The target is a dienelactone hydrolase domain-containing protein from the leotiomyceta fungi.

Target sequence: MEQHFSASFSTEPETPTQDYLAKPSGTCCLEGTIHQGEPRGRWETIADVETYVSTPPPGKENGHVLLYFPDVWGMFLNGLLVMDAFADTGYLVLGLDYFRGDPVWKHRKDRHDNTTDPNFDYETWKRKHTAFADEAVPKWVQAVSARYKGDGVKFACVGYCFGAPYVCAELARDTVAIGAFAHPAFLKEHHFENIKKPLLLSCSETDHTFDLSSRRRALDILQQGGKTYHYQLFSGVSHGFALRGDPSDPYQRWVKEQSLEGIIRWFDYWLAQ

Its site spans helices, strands and loops, mixing aromatic and aliphatic side chains with acidic and basic ones. The binder is a 66-residue minibinder that meets this surface mainly through its second helix.

Starting sequence: MTKKEEALLELKELFDFLRDNPDSEDYLFQQNYFLYLLYRYFSKEEIDAFLDQYDPEDSHNIMHGN

Co-folded model of the target and the binder:
Amino acid sequence: MEQHFSASFSTEPETPTQDYLAKPSGTCCLEGTIHQGEPRGRWETIADVETYVSTPPPGKENGHVLLYFPDVWGMFLNGLLVMDAFADTGYLVLGLDYFRGDPVWKHRKDRHDNTTDPNFDYETWKRKHTAFADEAVPKWVQAVSARYKGDGVKFACVGYCFGAPYVCAELARDTVAIGAFAHPAFLKEHHFENIKKPLLLSCSETDHTFDLSSRRRALDILQQGGKTYHYQLFSGVSHGFALRGDPSDPYQRWVKEQSLEGIIRWFDYWLAQ
Amino acid sequence: MTKKEEALLELKELFDFLRDNPDSEDYLFQQNYFLYLLYRYFSKEEIDAFLDQYDPEDSHNIMHGN
Repeated sequence: MEQHFSASFSTEPETPTQDYLAKPSGTCCLEGTIHQGEPRGRWETIADVETYVSTPPPGKENGHVLLYFPDVWGMFLNGLLVMDAFADTGYLVLGLDYFRGDPVWKHRKDRHDNTTDPNFDYETWKRKHTAFADEAVPKWVQAVSARYKGDGVKFACVGYCFGAPYVCAELARDTVAIGAFAHPAFLKEHHFENIKKPLLLSCSETDHTFDLSSRRRALDILQQGGKTYHYQLFSGVSHGFALRGDPSDPYQRWVKEQSLEGIIRWFDYWLAQ
Repeated sequence: MTKKEEALLELKELFDFLRDNPDSEDYLFQQNYFLYLLYRYFSKEEIDAFLDQYDPEDSHNIMHGN
């Protein structure tokens, strides 16, 4: 499974990983399954970025806003369903499409021509979309904040893989009160050094982007910095477990649910403080 | 052409590909693109109308896997 995506996508050298604690997305970030369900949210443009908005059921609003930063699959079905699941617990959820309709899986050959696209340059794709997201996310967060701020309203954020740096960046700023990420990528030591708000790390034991030595170093930084955090580690699953795991496997389904529920309880606790 | 009209043309091509190539190495990615376009640009009623053009078993497999 993983090998054929590697062969299909890269014609350039991989981005050097030497400076990263959670490495840039690799081929393991492209594996997964499509889940089942109908998205309930709506689409609108905020700060020039297409945004999925999922509202809590009437009467169940908790008064808080959750910002969602997608992985390299972008705004795919599983991500929309996860946003809906957060909204079901009371959050107004907004997720931005910082890939602007150009998620990684769109780069396949013509469907009627059986040739693989050997010219898809995953490294250039990563640089292009990182550059845009780095600029767009702070503007988008400010625009969402301005629209939804109010007495008693607090903001949380969650990010998956590619989205993890934006969680850490917002936790180093003033708008967002609490954050979480799962199976992260694109993190450097400063991302952990600079947070000022509580962080939940939802991790898998096997993860090419965030292996044991990297996880240990991240925890050392958090502990030495006196940061508030929760570290969640699941054995027997791999990168993508929170969004793209196989729901026909009872353990993978349970892990996905535990990751989601753990993040919700983390937000609920700290936002009540 | 609007983005919705472009998406409709793509959806027809994607459906045909997914129906005819269930063992393709690209199946998962093309299914993901199909579902993305479907849920991004079309209402539930429009989705039901689109799928009604096709064999119900094919529609089920494409929407839900296998």

All structures and outcomes here are computed, so rankings reflect predictions about the interface and no measured affinity. Each variant is built on and compared with the template, the best design so far.

The first variant combines E10Q, D26M and Y33I. The binder's Glu10 and Asp26 form salt bridges with target Arg111 and Arg108, respectively, while its Tyr33 lies against target Trp105 and Lys106. The variant ranks far lower. No reliable pose emerges, and the loss cannot be assigned to any one substitution.

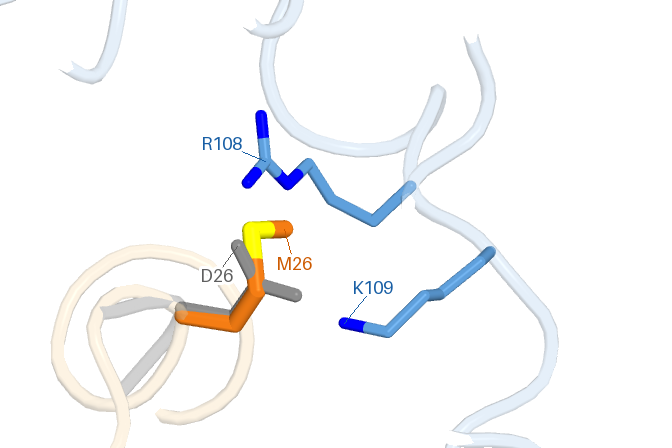
D26M is overlaid on the template's pose, with the old side chain gray, the new one orange, and target Arg108 and Lys109 blue. Only one of the repeated predictions is pictured each time, with dashes for its possible hydrogen bonds; the discussion ignores those that don't recur across predictions.

E10Q is next paired with Y39L, which replaces a second-helix tyrosine resting on target Pro39 and Leu77. The predicted effect is strongly negative, and the binder cannot be placed with confidence. Losing the charge that pairs with target Arg111, the aromatic ring, or both may be responsible.

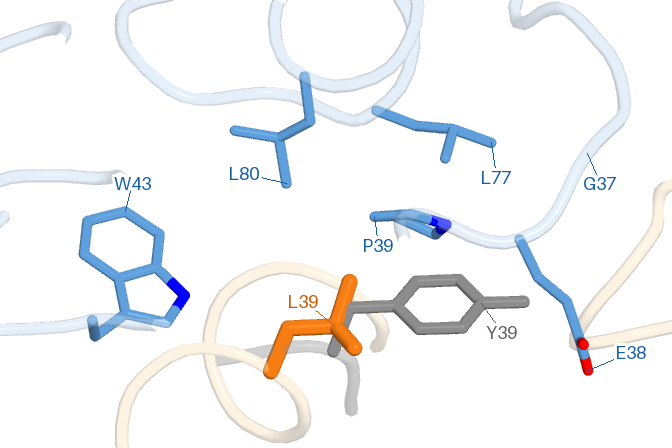
Y39L is shown with target Pro39, Trp43, Leu77 and Leu80.

E25R alters a loop residue with no stable partner, and F29L replaces a ring that touches target Phe5, Phe9, Leu30, Trp105 and Arg108. This variant underperforms in silico. Arg25 meets target His112 and forms a backbone hydrogen bond, while Leu29 contacts target Trp73 and Arg111. These gains probably fail to replace the ring's broad packing.

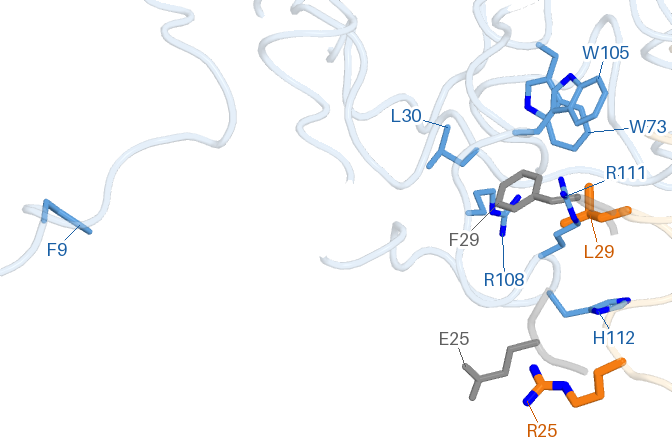
F29L and E25R appear among target Trp73, Trp105, Arg108, Arg111 and His112.

Q31R changes a residue that grazes target Ile34, and H64N changes a fourth-helix residue that meets target Gln36 through packing and a backbone hydrogen bond. The pair ranks higher and becomes the template. Arg31 still only grazes Ile34, Asn64 keeps just the hydrogen bond, and binder Leu28 gains contact with target His4. These small differences do not clearly explain the gain.

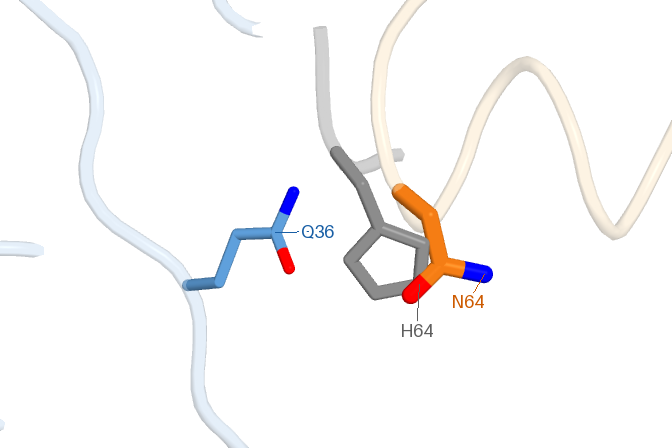
H64N is shown beside target Gln36.

Q30R replaces a second-helix glutamine that leans on target Arg111. It comes out far behind in the prediction. Arg30 finds no lasting partner, the pose moves, and binder Glu10, Glu13 and Leu14 all lose Arg111, although contacts form with target Lys109 and Thr116. Repulsion between the new arginine and this basic loop is a plausible cause.

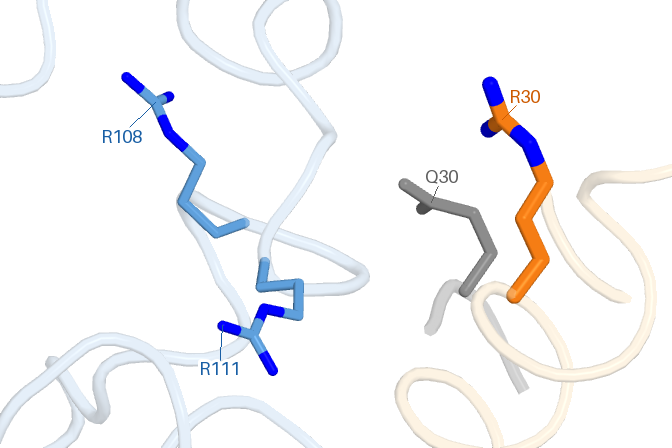
Q30R is drawn with target Arg108 and Arg111.

F17T, D26A and L28I come together. In the template, Phe17 touches target Arg111 and His112, Asp26 pairs with target Arg108 and touches Asn114, and Leu28 lies on target Gln3, His4 and Phe5. The variant outperforms in silico, and all three substitutions are kept. Ile28 now rests on target Ile34, and binder Asn32 gains target Phe76. Thr17 and Ala26 have no steady partners, and the first helix releases Arg111. Nonpolar packing around Ile34 may outweigh the lost salt bridges, though no substitution is isolated.

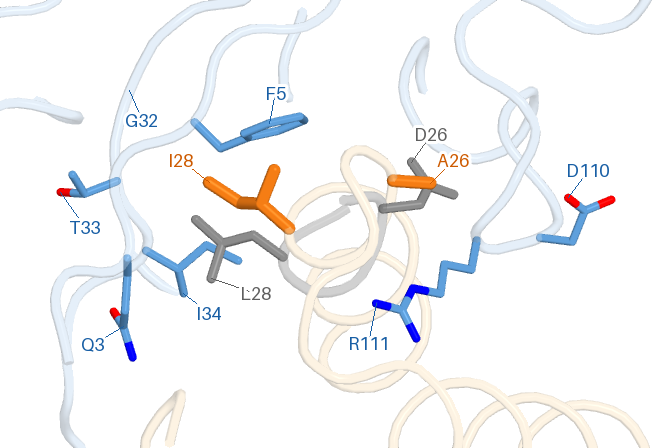
L28I and D26A appear with target Gln3, Phe5, Thr33, Ile34 and Arg111.

D23N and N66D alter two binder loop residues, neither in regular contact with the target. The predicted effect is strongly negative. Both positions remain unengaged, but the binder shifts and its Tyr36 loses a hydrogen bond to target Asp97. Local contacts do not explain why.

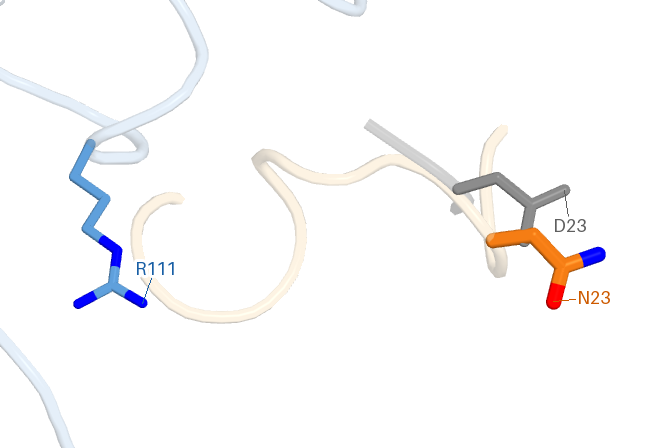
D23N is shown with target Arg111.

F29M and Y33F modify two binder rings, Phe29 against target Trp105 and Arg108, and Tyr33 against target Lys106. Together they rank far lower. In a displaced pose, Met29 trades Trp105 for target Trp73, Phe33 touches Trp105 and Lys106, and the bond to target Asp97 disappears. The flat ring at 29 or the hydroxyl at 33 may help seat the helix.

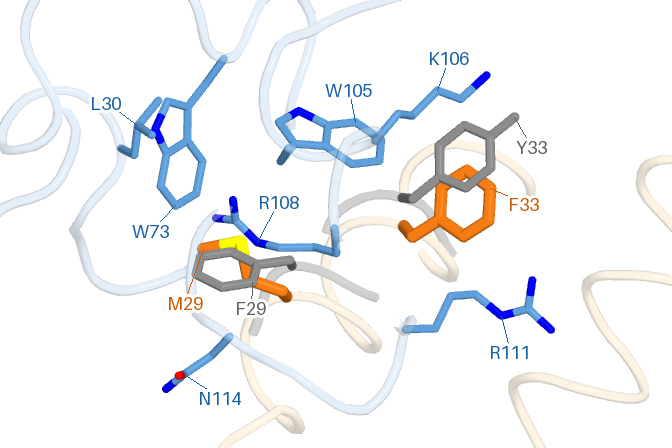
F29M and Y33F are drawn among target Trp73, Trp105, Lys106 and Arg108.

Another variant carries Y33Q, R40V and G65S. Binder Tyr33 touches target Lys106, Arg40 lies on target Trp43 and forms a salt bridge with Glu50, and Gly65 has no stable partner. The combination underperforms heavily in silico and yields no dependable pose. Valine lacks arginine's reach and charge, a likely cost, though the other substitutions may contribute.

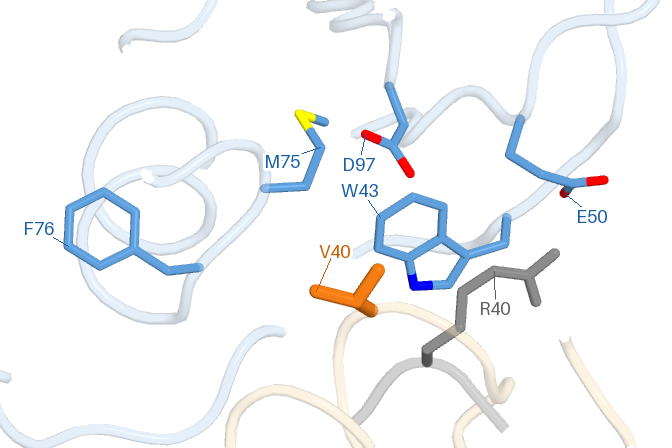
R40V appears with target Trp43, Glu50 and Asp97.

G65N alone gives that unengaged loop glycine a side chain. It ranks lower. Asn65 brushes target Gln36, and binder Tyr36 loses its bond to target Asp97. Glycine's backbone freedom may suit this end of the binder.

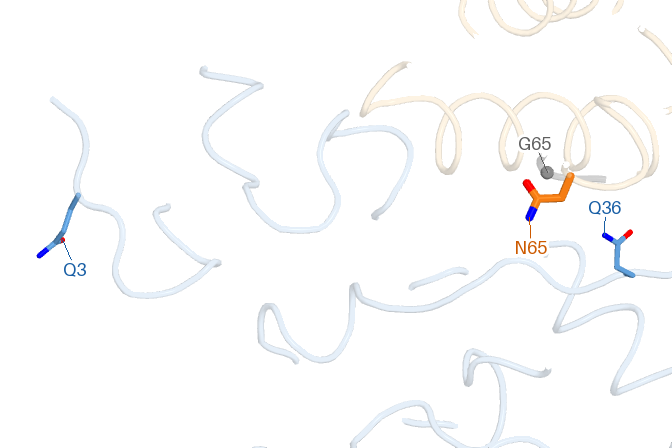
G65N is shown with target Gln3 and Gln36.

L35S replaces a second-helix leucine in light contact with target Ile34 and Leu77. The variant comes out behind in the prediction. Ser35 grazes only Leu77, the pose changes, and the bond to target Asp97 is lost. Even light nonpolar contact may help position the helix.

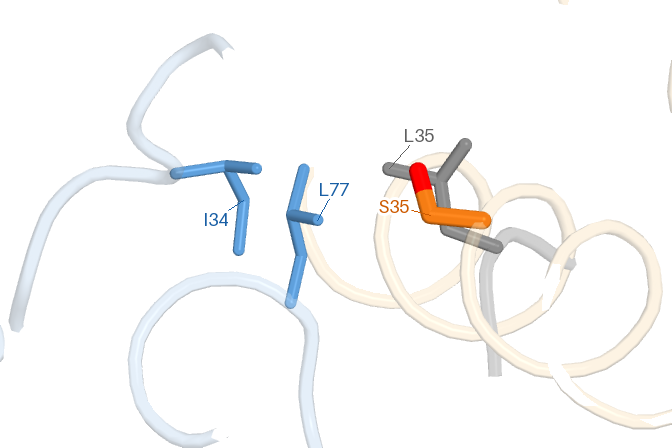
L35S is drawn with target Ile34 and Leu77.

Y39A and N64Q change two residues that make backbone hydrogen bonds, Tyr39 with target Trp43 and Asn64 with target Gln36. The tyrosine also covers target Pro39 and Leu77. This pair ranks far lower, with no reliable placement. Alanine probably leaves that nonpolar patch uncovered, although N64Q may share the blame.

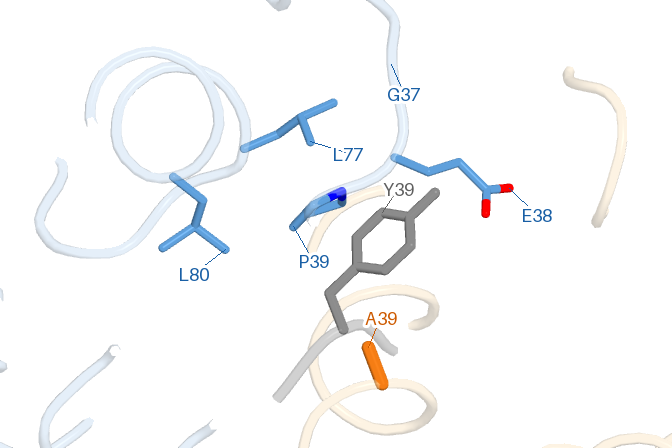
Y39A appears with target Pro39, Leu77 and Leu80.

D23V, F29G and N32M alter the unengaged Asp23, the Phe29 ring on target Trp105 and Arg108, and Asn32, which sits among target Ile34, Trp73, Phe76 and Trp105. The variant falls far behind in the prediction. Met32 keeps the same neighbours, but Gly29 barely reaches the target, the pose moves, and binder Tyr36 loses target Met75 and Asp97. Glycine is a reasonable suspect because it removes the ring and tends to weaken helices.

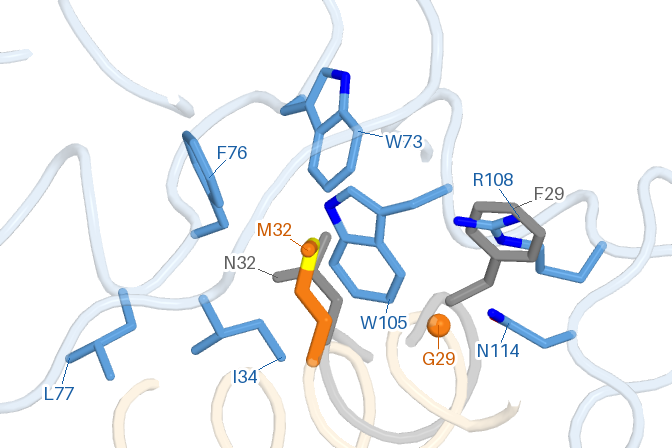
N32M and F29G are shown among target Ile34, Trp73, Phe76, Trp105 and Arg108.

N32A alone shortens the asparagine in that largely aromatic cluster. The predicted effect is positive, and the variant becomes the template. Ala32 retains target Ile34 and Trp73 while giving up Phe76 and Trp105, and binder Arg31 now packs against Ile34. Alanine favors helices and avoids burying a polar amide, which may explain why less contact serves better here.

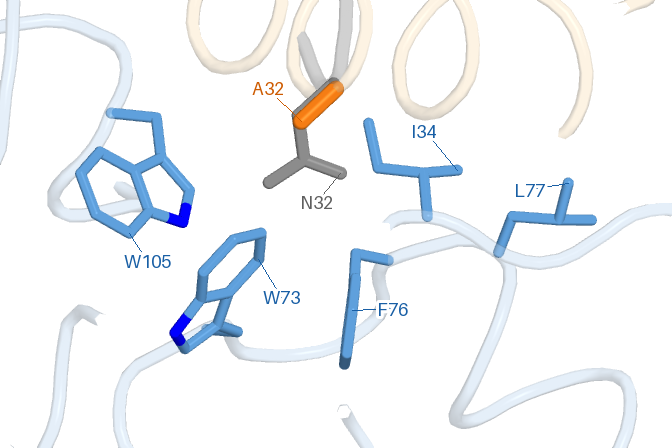
N32A is drawn with target Ile34, Trp73, Phe76 and Trp105.

Y39L and R40T replace the tyrosine on target Pro39 and Leu77 and the arginine on target Trp43 and Glu50. In silico the variant underperforms by a wide margin, leaving its pose uncertain. Leucine stays nonpolar but lacks the broad ring, and threonine cannot form the salt bridge, so either could be at fault.

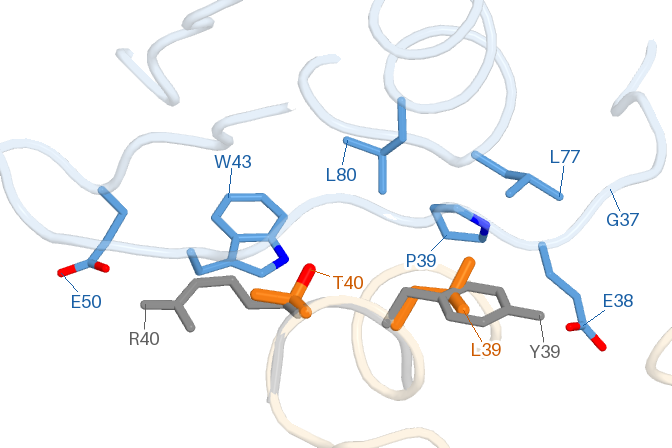
Y39L and R40T are overlaid on the template's pose with target Pro39, Trp43, Glu50 and Leu77.

Y39V and R40E change the same two residues, which have the same partners. The variant ranks far lower and has no trustworthy pose. Valine probably covers too little surface, while glutamate would bring a like charge toward target Glu50.

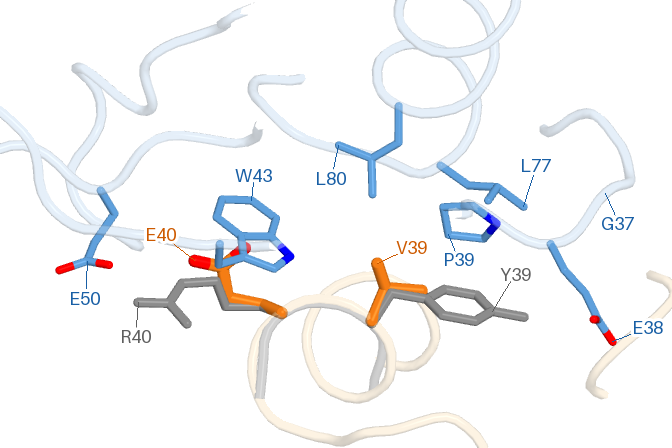
Y39V and R40E are superimposed on the template's pose with target Pro39, Trp43, Glu50 and Leu77.

The best design overall carries F17T, D26A, L28I, Q31R, N32A and H64N. It ranks far higher than the starting design, and its interface is predicted with confidence.

Final sequence: MTKKEEALLELKELFDTLRDNPDSEAYIFQRAYFLYLLYRYFSKEEIDAFLDQYDPEDSHNIMNGN

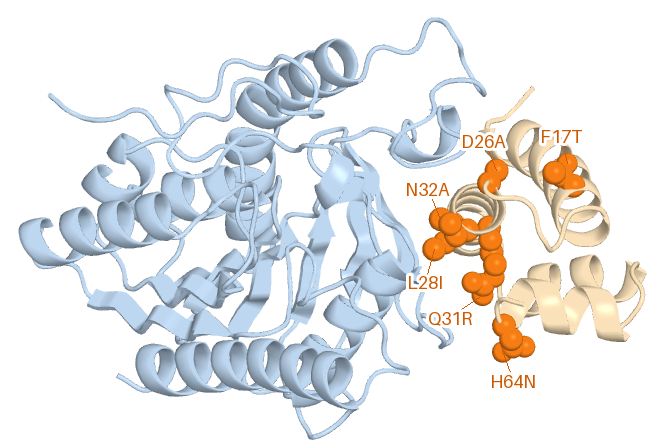
The final complex shows the target in pale blue and the binder in pale orange, with substituted side chains as orange spheres.

The predictions favor an interface carried by the binder's second helix. Nonpolar Ile28 and small Ala32 meet target Ile34, with Arg31 and Leu35 alongside. Aromatic side chains appear to suit position 29 against target Trp105, position 33 against Pro103 and Lys106, and position 39 against Pro39 and Leu77, although these were changed only in combinations. The polar anchors are binder Tyr36 with target Asp97, Arg40 with Glu50, Lys44 with Glu38, and a backbone hydrogen bond between Asn64 and Gln36.

The starting salt bridges to target Arg108 and Arg111 can be given up, at least when Ile28 is present. The predictions argue against removing the second helix's rings, losing the long cationic side chain at 40, and placing arginine at 30 or serine at 35. They also advise caution in the binder's loops, where substitutions can be costly even without steady target contact.